# A minibinder for a Gcp-like domain-containing protein from Mycoplasmatota

Target sequence: MKLFLDTSSEDFLLLLIDENNKIIDNIFYSSYKKKVNLIVDSFKEILKKNNFKVSDLSSLYTNIGPGFFTGTRSSLVFFRTLAMINKLDVYTCTSFDILEKQNQSENLYLDAQGGSAYHFKKSSKNIEVINNFEGILNKINYNDLVINWDYYKNIFIKTDKKNLLDLSVLYIKKPQIGEKK

Starting binder: DEDDEELEEIIDEAFDPIDERIDQFLKENKGSSNPEKLIEAFLRFFKALAKGLEKFLKAFKKKLKKKKN

Predicted starting complex, target first:
């Protein structure tokens, strides 16, 4: 069995998937401010409801951002530690890997909080921070992940097990707004 | 919310000691013969960390609101 966990936004998604990439179950909370507190309880609930143990998992999938720092980092730390204990495979994607599958616009904007946005430009694959953003923010549609997981399964990159401790969120610092790639 | 953004930056800096605690937890439990007991201990440990972060956030938000008065 496989798990996908995303706490990079204001929403919470934990998705249970079989080895054939078929959706088995999910736990979703919309606009839940204290998502870090949900991680353990939701993980235990989805395993208990579906009658498995951690030893029945083969791989863990998560979004490394950009997004809400506390949520994104907490999910990554949780999954990489489980993988280290149980020798599970870890797969990661970015928030824009998901959003790009949902929205074909050249320019995509995710909430960076505090009036700022993460700006993704599809043609260059560049991500930057825009301060005092007054445009329309995009949001990841998590219901589409729940319904159409097979459409997303190939956006993820496998992490080498020897590098799990060094695995970090995609960090784009706000004071670096003048830095160009 | 602007207060949440300031608090989030402080929380990010606070995560470095949490990563060190997790690394130490893994070192102390390396070679455990019972992975299921190790997982259960980790779940309790992680839940305690999450509660600590929540309490820190609540207390710091209260200080920020007092500064704006």
């Amino acid at each position: 069995m496989k798990l996908f966990l995303d706490t990079s936004s204001e929403d919470f998604l934990l998705l249970l998937i079989d080895e054939n990439n078929k959706i088995i179950d999910n736990i979703f909370y919309s606009s839940y401010k204290k998502k870090v507190n949900l991680i353990v309880d939701s993980f235990k609930e989805i395993l208990k409801k579906n009658n498995f143990k951690v030893s029945d998992l083969s791989s863990l999938y998560t979004n490394i951002g950009p997004g809400f720092f506390t949520g994104t980092r907490s999910s990554l730390v949780f999954f990489r530690t489980l993988a280290m204990i149980n020798k599970l495979d870890v797969y990661t994607c970015t928030s824009f890997d998901i959003l790009e599958k949902q929205n074909q616009s050249e320019n995509l904007y995710l909430d960076a909080q505090g009036g700022s946005a993460y700006h993704f430009k599809k043609s260059s694959k560049n991500i930057e921070v825009i301060n005092n953003f007054e445009g329309i923010l995009n949001k990841i549609n998590y219901n589409d992940l729940v319904i159409n997981w097979d459409y997303y399964k190939n956006i993820f990159i496998k992490t080498d097990k020897k590098n799990l401790l060094d695995l970090s969120v995609l960090y784009i610092k706000k004071p670096q707004i003048g830095e160009k790639k | 919310d602007e207060d949440d953004e300031e608090l989030e930056e402080i929380i990010d800096e606070a995560f470095d000691p949490i990563d060190e605690r997790i690394d130490q937890f893994l070192k102390e439990n390396k070679g455990s013969s019972n992975p299921e007991k190790l997982i259960e201990a980790f779940l309790r440990f992680f839940k305690a960390l999450a509660k600590g972060l929540e309490k820190f956030l609540k207390a710091f938000k209260k200080k920020l609101k007092k500064k704006k008065n």

The structures here are computed, and every binding outcome is inferred from them rather than measured.

## The hydrophobic center and its edges

Step 1. Can a binder carrying P35V and F46K out-bind the starting design?

Prediction: No, it falls far short. Binder P35 only grazes target I85 and N86, whereas F46, on helix 2, nestles against I39, V40, S74 and F78. The variant cannot be placed reliably on the target, plausibly because lysine brings a charge into that largely hydrophobic site. The starting design remains the working design.

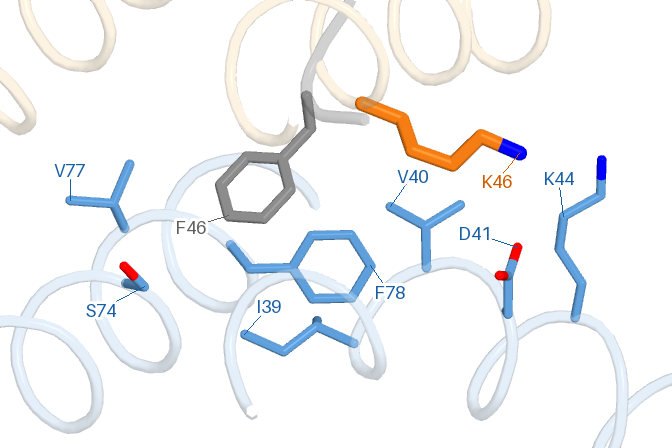
F46K laid onto the earlier pose near target I39, V40, S74 and F78, with the old side chain gray, the new one orange and target residues blue. In every panel, a dashed line is a polar contact in that particular model; the discussion ignores those that don't recur across predictions.

Step 2. Does binding rise after I10A and I11K?

Prediction: Yes, it rises. On helix 1, position 10 makes no lasting target contact with either side chain, and K11 rests against target T70 as I11 did. Binder E36 loses its salt bridge to target K53. These contacts do not explain the gain. Both mutations join the working design.

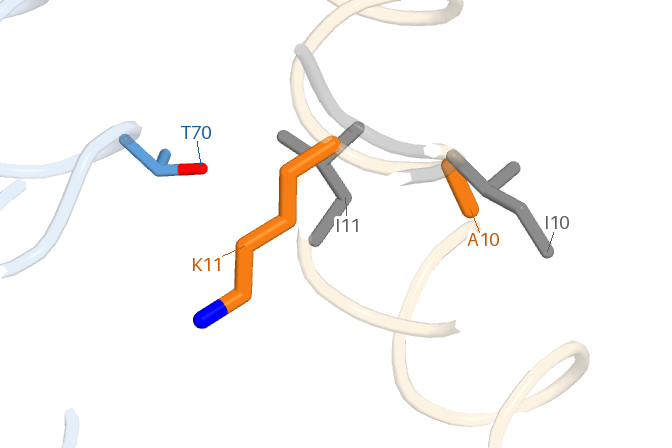
I11K and I10A, shown with target T70.

Step 3. How do D12Q and L26H affect affinity?

Prediction: Affinity decreases sharply. In the working design, D12 touches target F69, and L26 lies against T81, M84 and I85. No dependable complex emerges for the variant. Polar histidine may suit the leucine's greasy patch poorly, though D12Q could contribute. Neither is kept.

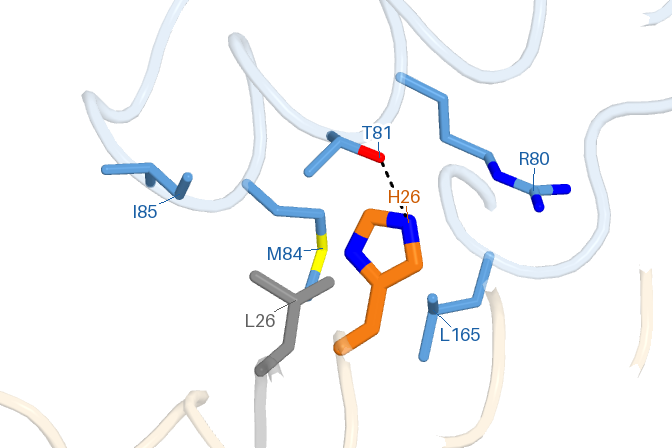
L26H near target T81, M84 and I85.

Step 4. Do E6L and L38M leave binding unchanged?

Prediction: Yes, essentially unchanged. Binder position 6 stays clear of the target, and M38 meets target I85 just as L38 does, one hydrophobic side chain apparently standing in for another. The working design stays as it is.

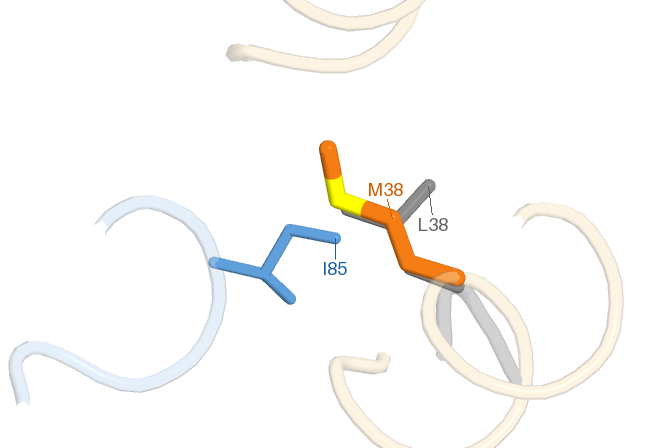
L38M beside target I85.

Step 5. Can the variant with F42Y and L43V out-bind the working design?

Prediction: No, it falls well short. Binder F42 sits among target F78, T81, L82 and I85, while L43 reaches V40, F43, K44 and F78. The variant's placement is uncertain. Tyrosine may bury an unpaired hydroxyl, and shorter valine may leave a gap, but their effects cannot be separated. Both are dropped.

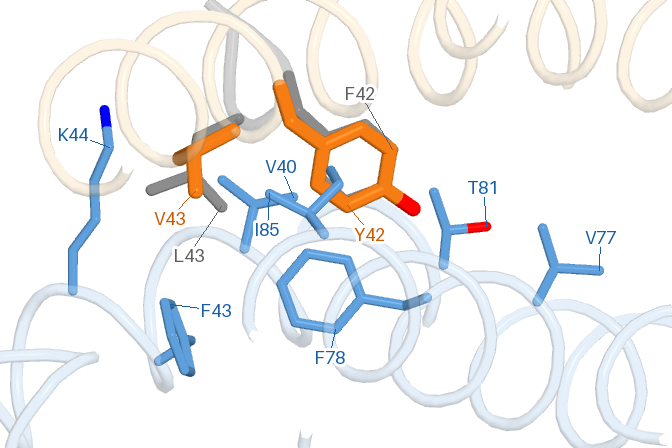
F42Y and L43V near target V40, F43, F78, T81 and I85.

Step 6. Does binding rise after E5W and K47N?

Prediction: No, it stays about flat. Neither E5 nor W5 holds a target contact. N47 still touches target V40 but lacks the lysine's salt bridge to D41. Elsewhere, binder F46 loses target I39, while E8 gains Q113 and D12 hydrogen-bonds to Y171. Gains and losses may cancel, and neither mutation is retained.

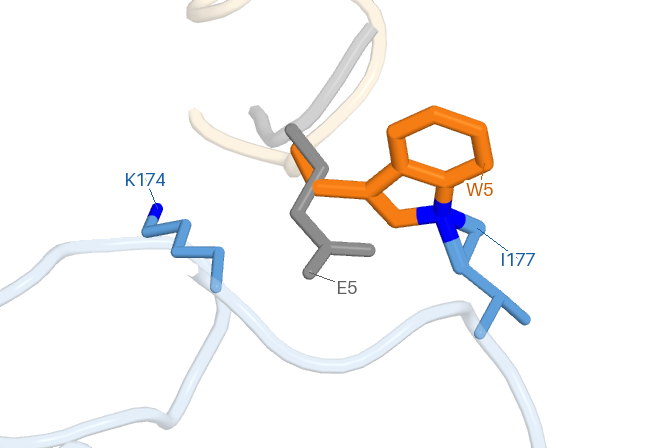
E5W, shown with target K174 and I177.

## Around the target's arginines and K34

Step 7. What effect do D19E and K58D have on affinity?

Prediction: Affinity increases. Binder E19 preserves the aspartate's salt bridges to target R73 and R80, and its longer side chain also reaches V77. On helix 2, K58 sits close to the like-charged target K34, whereas D58 forms a salt bridge with it. Added packing and relieved repulsion could both help, and the pair is carried forward.

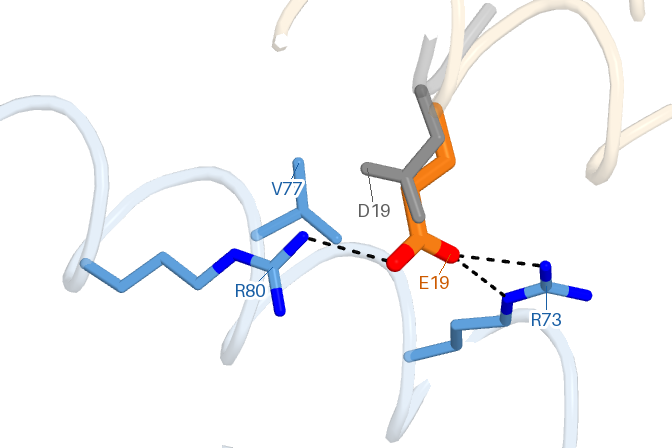
D19E with target R73, V77 and R80.

Step 8. Is binding unchanged by I22R and L53F?

Prediction: No, binding goes down steeply. Binder R22 keeps the isoleucine's contacts with target V77 and T81 and adds a hydrogen bond to T81, but brings positive charge near R80. F53 presses against target V36 and T70, where L53 only brushes T70. Binder F46 meanwhile loses I39 and S74. Repulsion or disturbed packing may outweigh the new contacts. Both mutations are discarded.

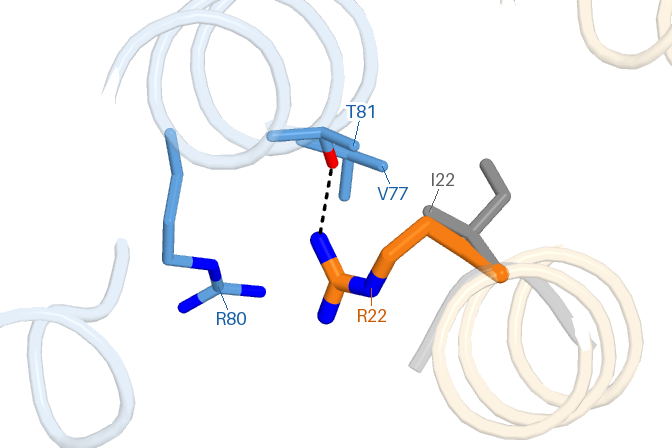
I22R with target V77, R80 and T81.

Step 9. Can the variant with D23N and L38V out-bind the working design?

Prediction: Yes, it can. Binder D23 forms a salt bridge with target R80, while neutral N23 merely skims R80 and L165. The smaller V38 still meets target I85, and binder E8 loses a hydrogen bond to Q113. The contacts offer no clear reason for the improvement. Both mutations enter the working design.

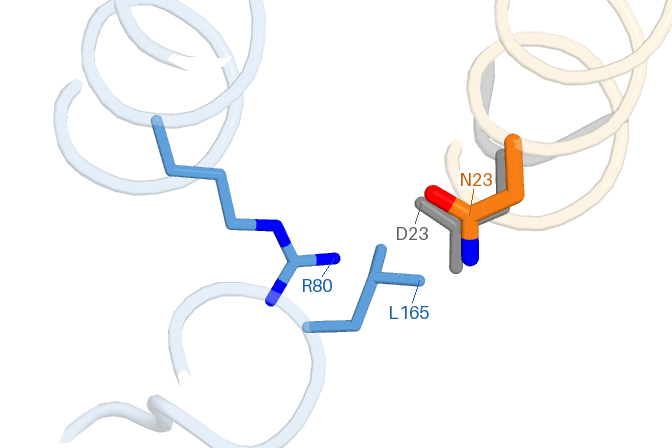
D23N near target R80 and L165.

## Helix 2 and its flanking contacts

Step 10. Does binding rise after D4N and L43Q?

Prediction: No, it falls. Binder N4 gives up the aspartate's faint contact with target G114. Q43 stays against target V40, F43 and K44 but loses F78, suggesting that a polar amide fills this site less well than leucine. Binder E54 gains a hydrogen bond to target N37, while D58 loses its bridge to K34. Neither mutation is kept.

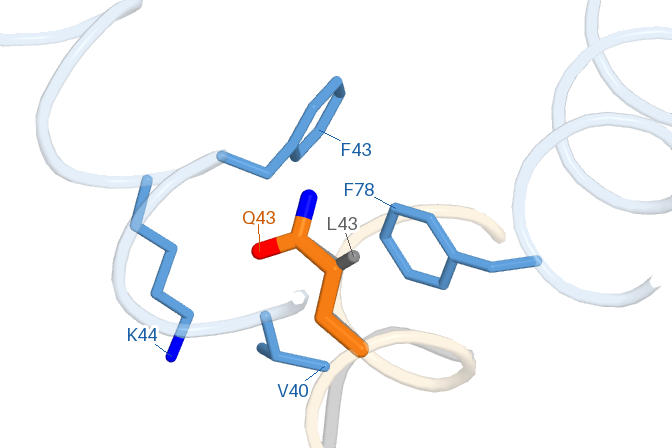
L43Q with target V40, F43, K44 and F78.

Step 11. How does affinity respond to N23Q together with L43Q?

Prediction: Affinity decreases greatly. Binder Q23 skims target R80 and L165 much as N23 does, and Q43 again misses F78. Binder D12 gains a salt bridge to target R73, but F46 loses I39 and D58 loses K34. Two declines sharing L43Q point toward that mutation, although it is never tested alone. The working design stands.

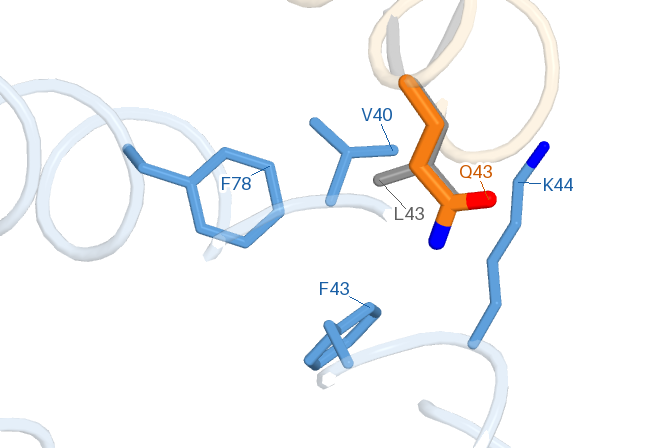
L43Q in this variant, near target V40, F43, K44 and F78.

Step 12. Do E36S and D58E leave binding unchanged?

Prediction: Yes, much the same. Binder S36 sheds a marginal contact with target K53, and E58 maintains the salt bridge to K34, so either acid seems to serve there. Binder E54 adds a salt bridge to K34 and a hydrogen bond to N37 without evident net benefit. The pair is left out.

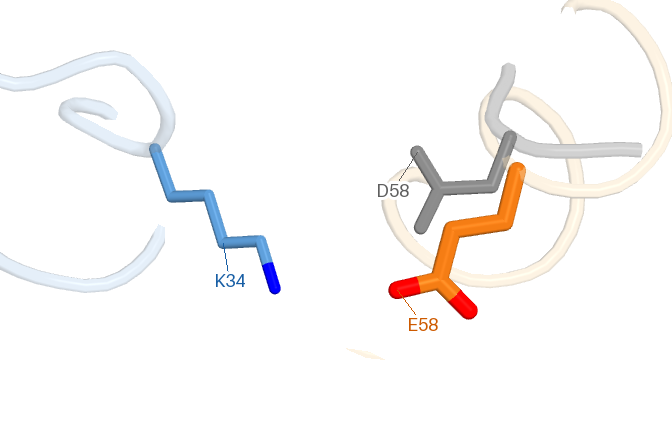
D58E beside target K34.

## Along both binder helices

Step 13. Can the variant with F15P and D16N out-bind the working design?

Prediction: No, it falls far behind. Binder F15 lies across target R73, S74 and V77, contacts that proline loses entirely. N16 only grazes R73, where D16 forms a salt bridge. Binder A50 gains target N37, but the D12–F69, E19–R73 and D58–K34 binder–target pairs separate. Proline probably distorts helix 1, and the lost charge may add to the cost. Both are rejected.

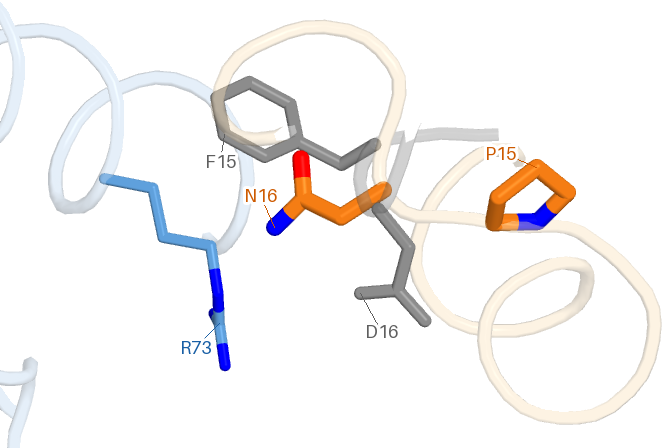
F15P and D16N near target R73, with the old binder laid onto the new pose.

Step 14. Does binding rise after K11N and I22Y?

Prediction: No, it falls markedly. Binder K11 now only brushes target T70 and Q113, while I22 fits against V77 and T81. The variant yields no trustworthy binding arrangement. Tyrosine, like arginine earlier, may be too large for position 22, though both arrive with a second mutation. The working design is unchanged.

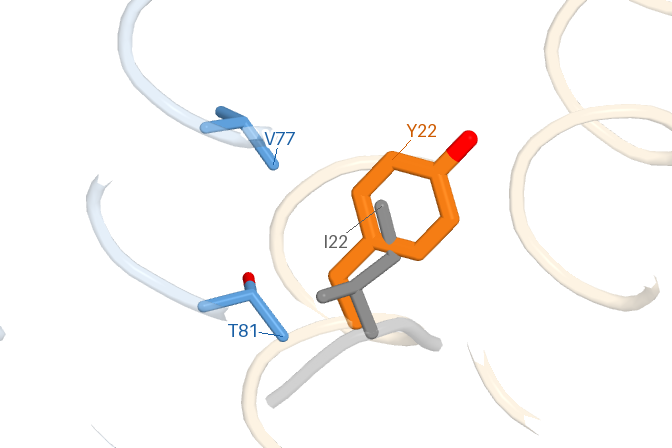
I22Y near target V77 and T81.

Step 15. What do A50I and E54V do to affinity?

Prediction: Affinity increases. The partners on the target stay the same, V36 for binder position 50 and K34 for position 54. Isoleucine may cover V36 more fully than alanine, and valine may suit the hydrocarbon stem of the lysine. Both are carried forward.

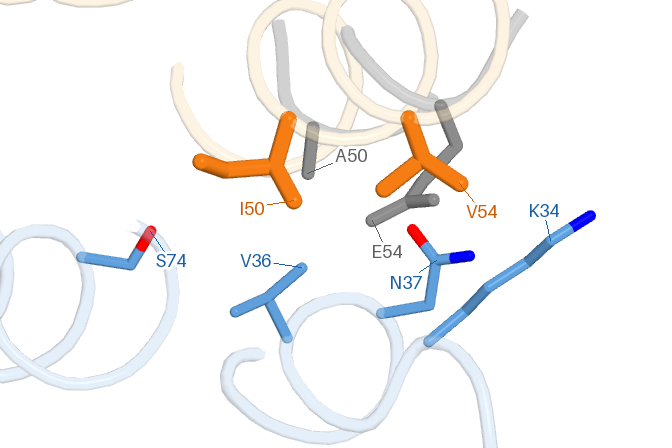
E54V and A50I with target K34, V36, N37 and S74.

Step 16. Is binding unchanged by D4F and D12R?

Prediction: No, binding goes up. Binder D4 scarcely reaches target G114, whereas F4 lies against both Q113 and G114. R12 touches target F69, as D12 does. The ring's broader contact and arginine's long side chain beside an aromatic residue could each contribute. Both are kept.

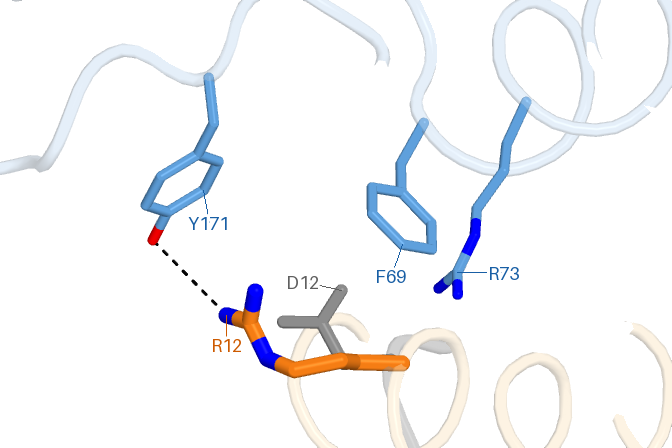
D12R with target F69, R73 and Y171.

## What the target wants from a binder

The best design overall comes from step 16. It has a confidently modelled interface and is predicted to bind far better than the start.

Final binder: DEDFEELEEAKREAFDPIEERINQFLKENKGSSNPEKVIEAFLRFFKALIKGLVKFLDAFKKKLKKKKN

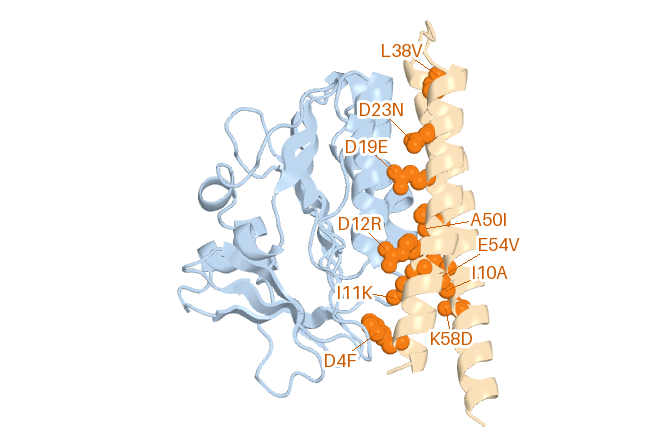
The whole final complex, with the target pale blue, the binder pale orange and side chains that differ from the start as orange spheres.

Because mutations come in pairs, single-position preferences remain inferences. The predictions favor a hydrophobic center, with binder F42, L43 and F46 around target F78, and L26, V38 and I39 around I85. On helix 1 they favor aromatic F15 and aliphatic I22 against target V77. Toward the edges, they favor nonpolar F4 at target Q113 and G114, I50 at V36 and V54 at K34.

The modelled interface also favors acids facing the target's positive charges: binder D16 at R73, E19 at R73 and R80, and aspartate or glutamate at position 58 opposite K34. Binder K11 and R12 are accommodated beside target F69. Not every salt bridge appears necessary, since predicted binding holds or improves in variants lacking those of binder D23, E36 or K47.

The predictions argue against polar or charged replacements at binder positions 26, 42, 43 and 46, a shorter side chain at 43, a bulky or positive one at 22, and proline at 15.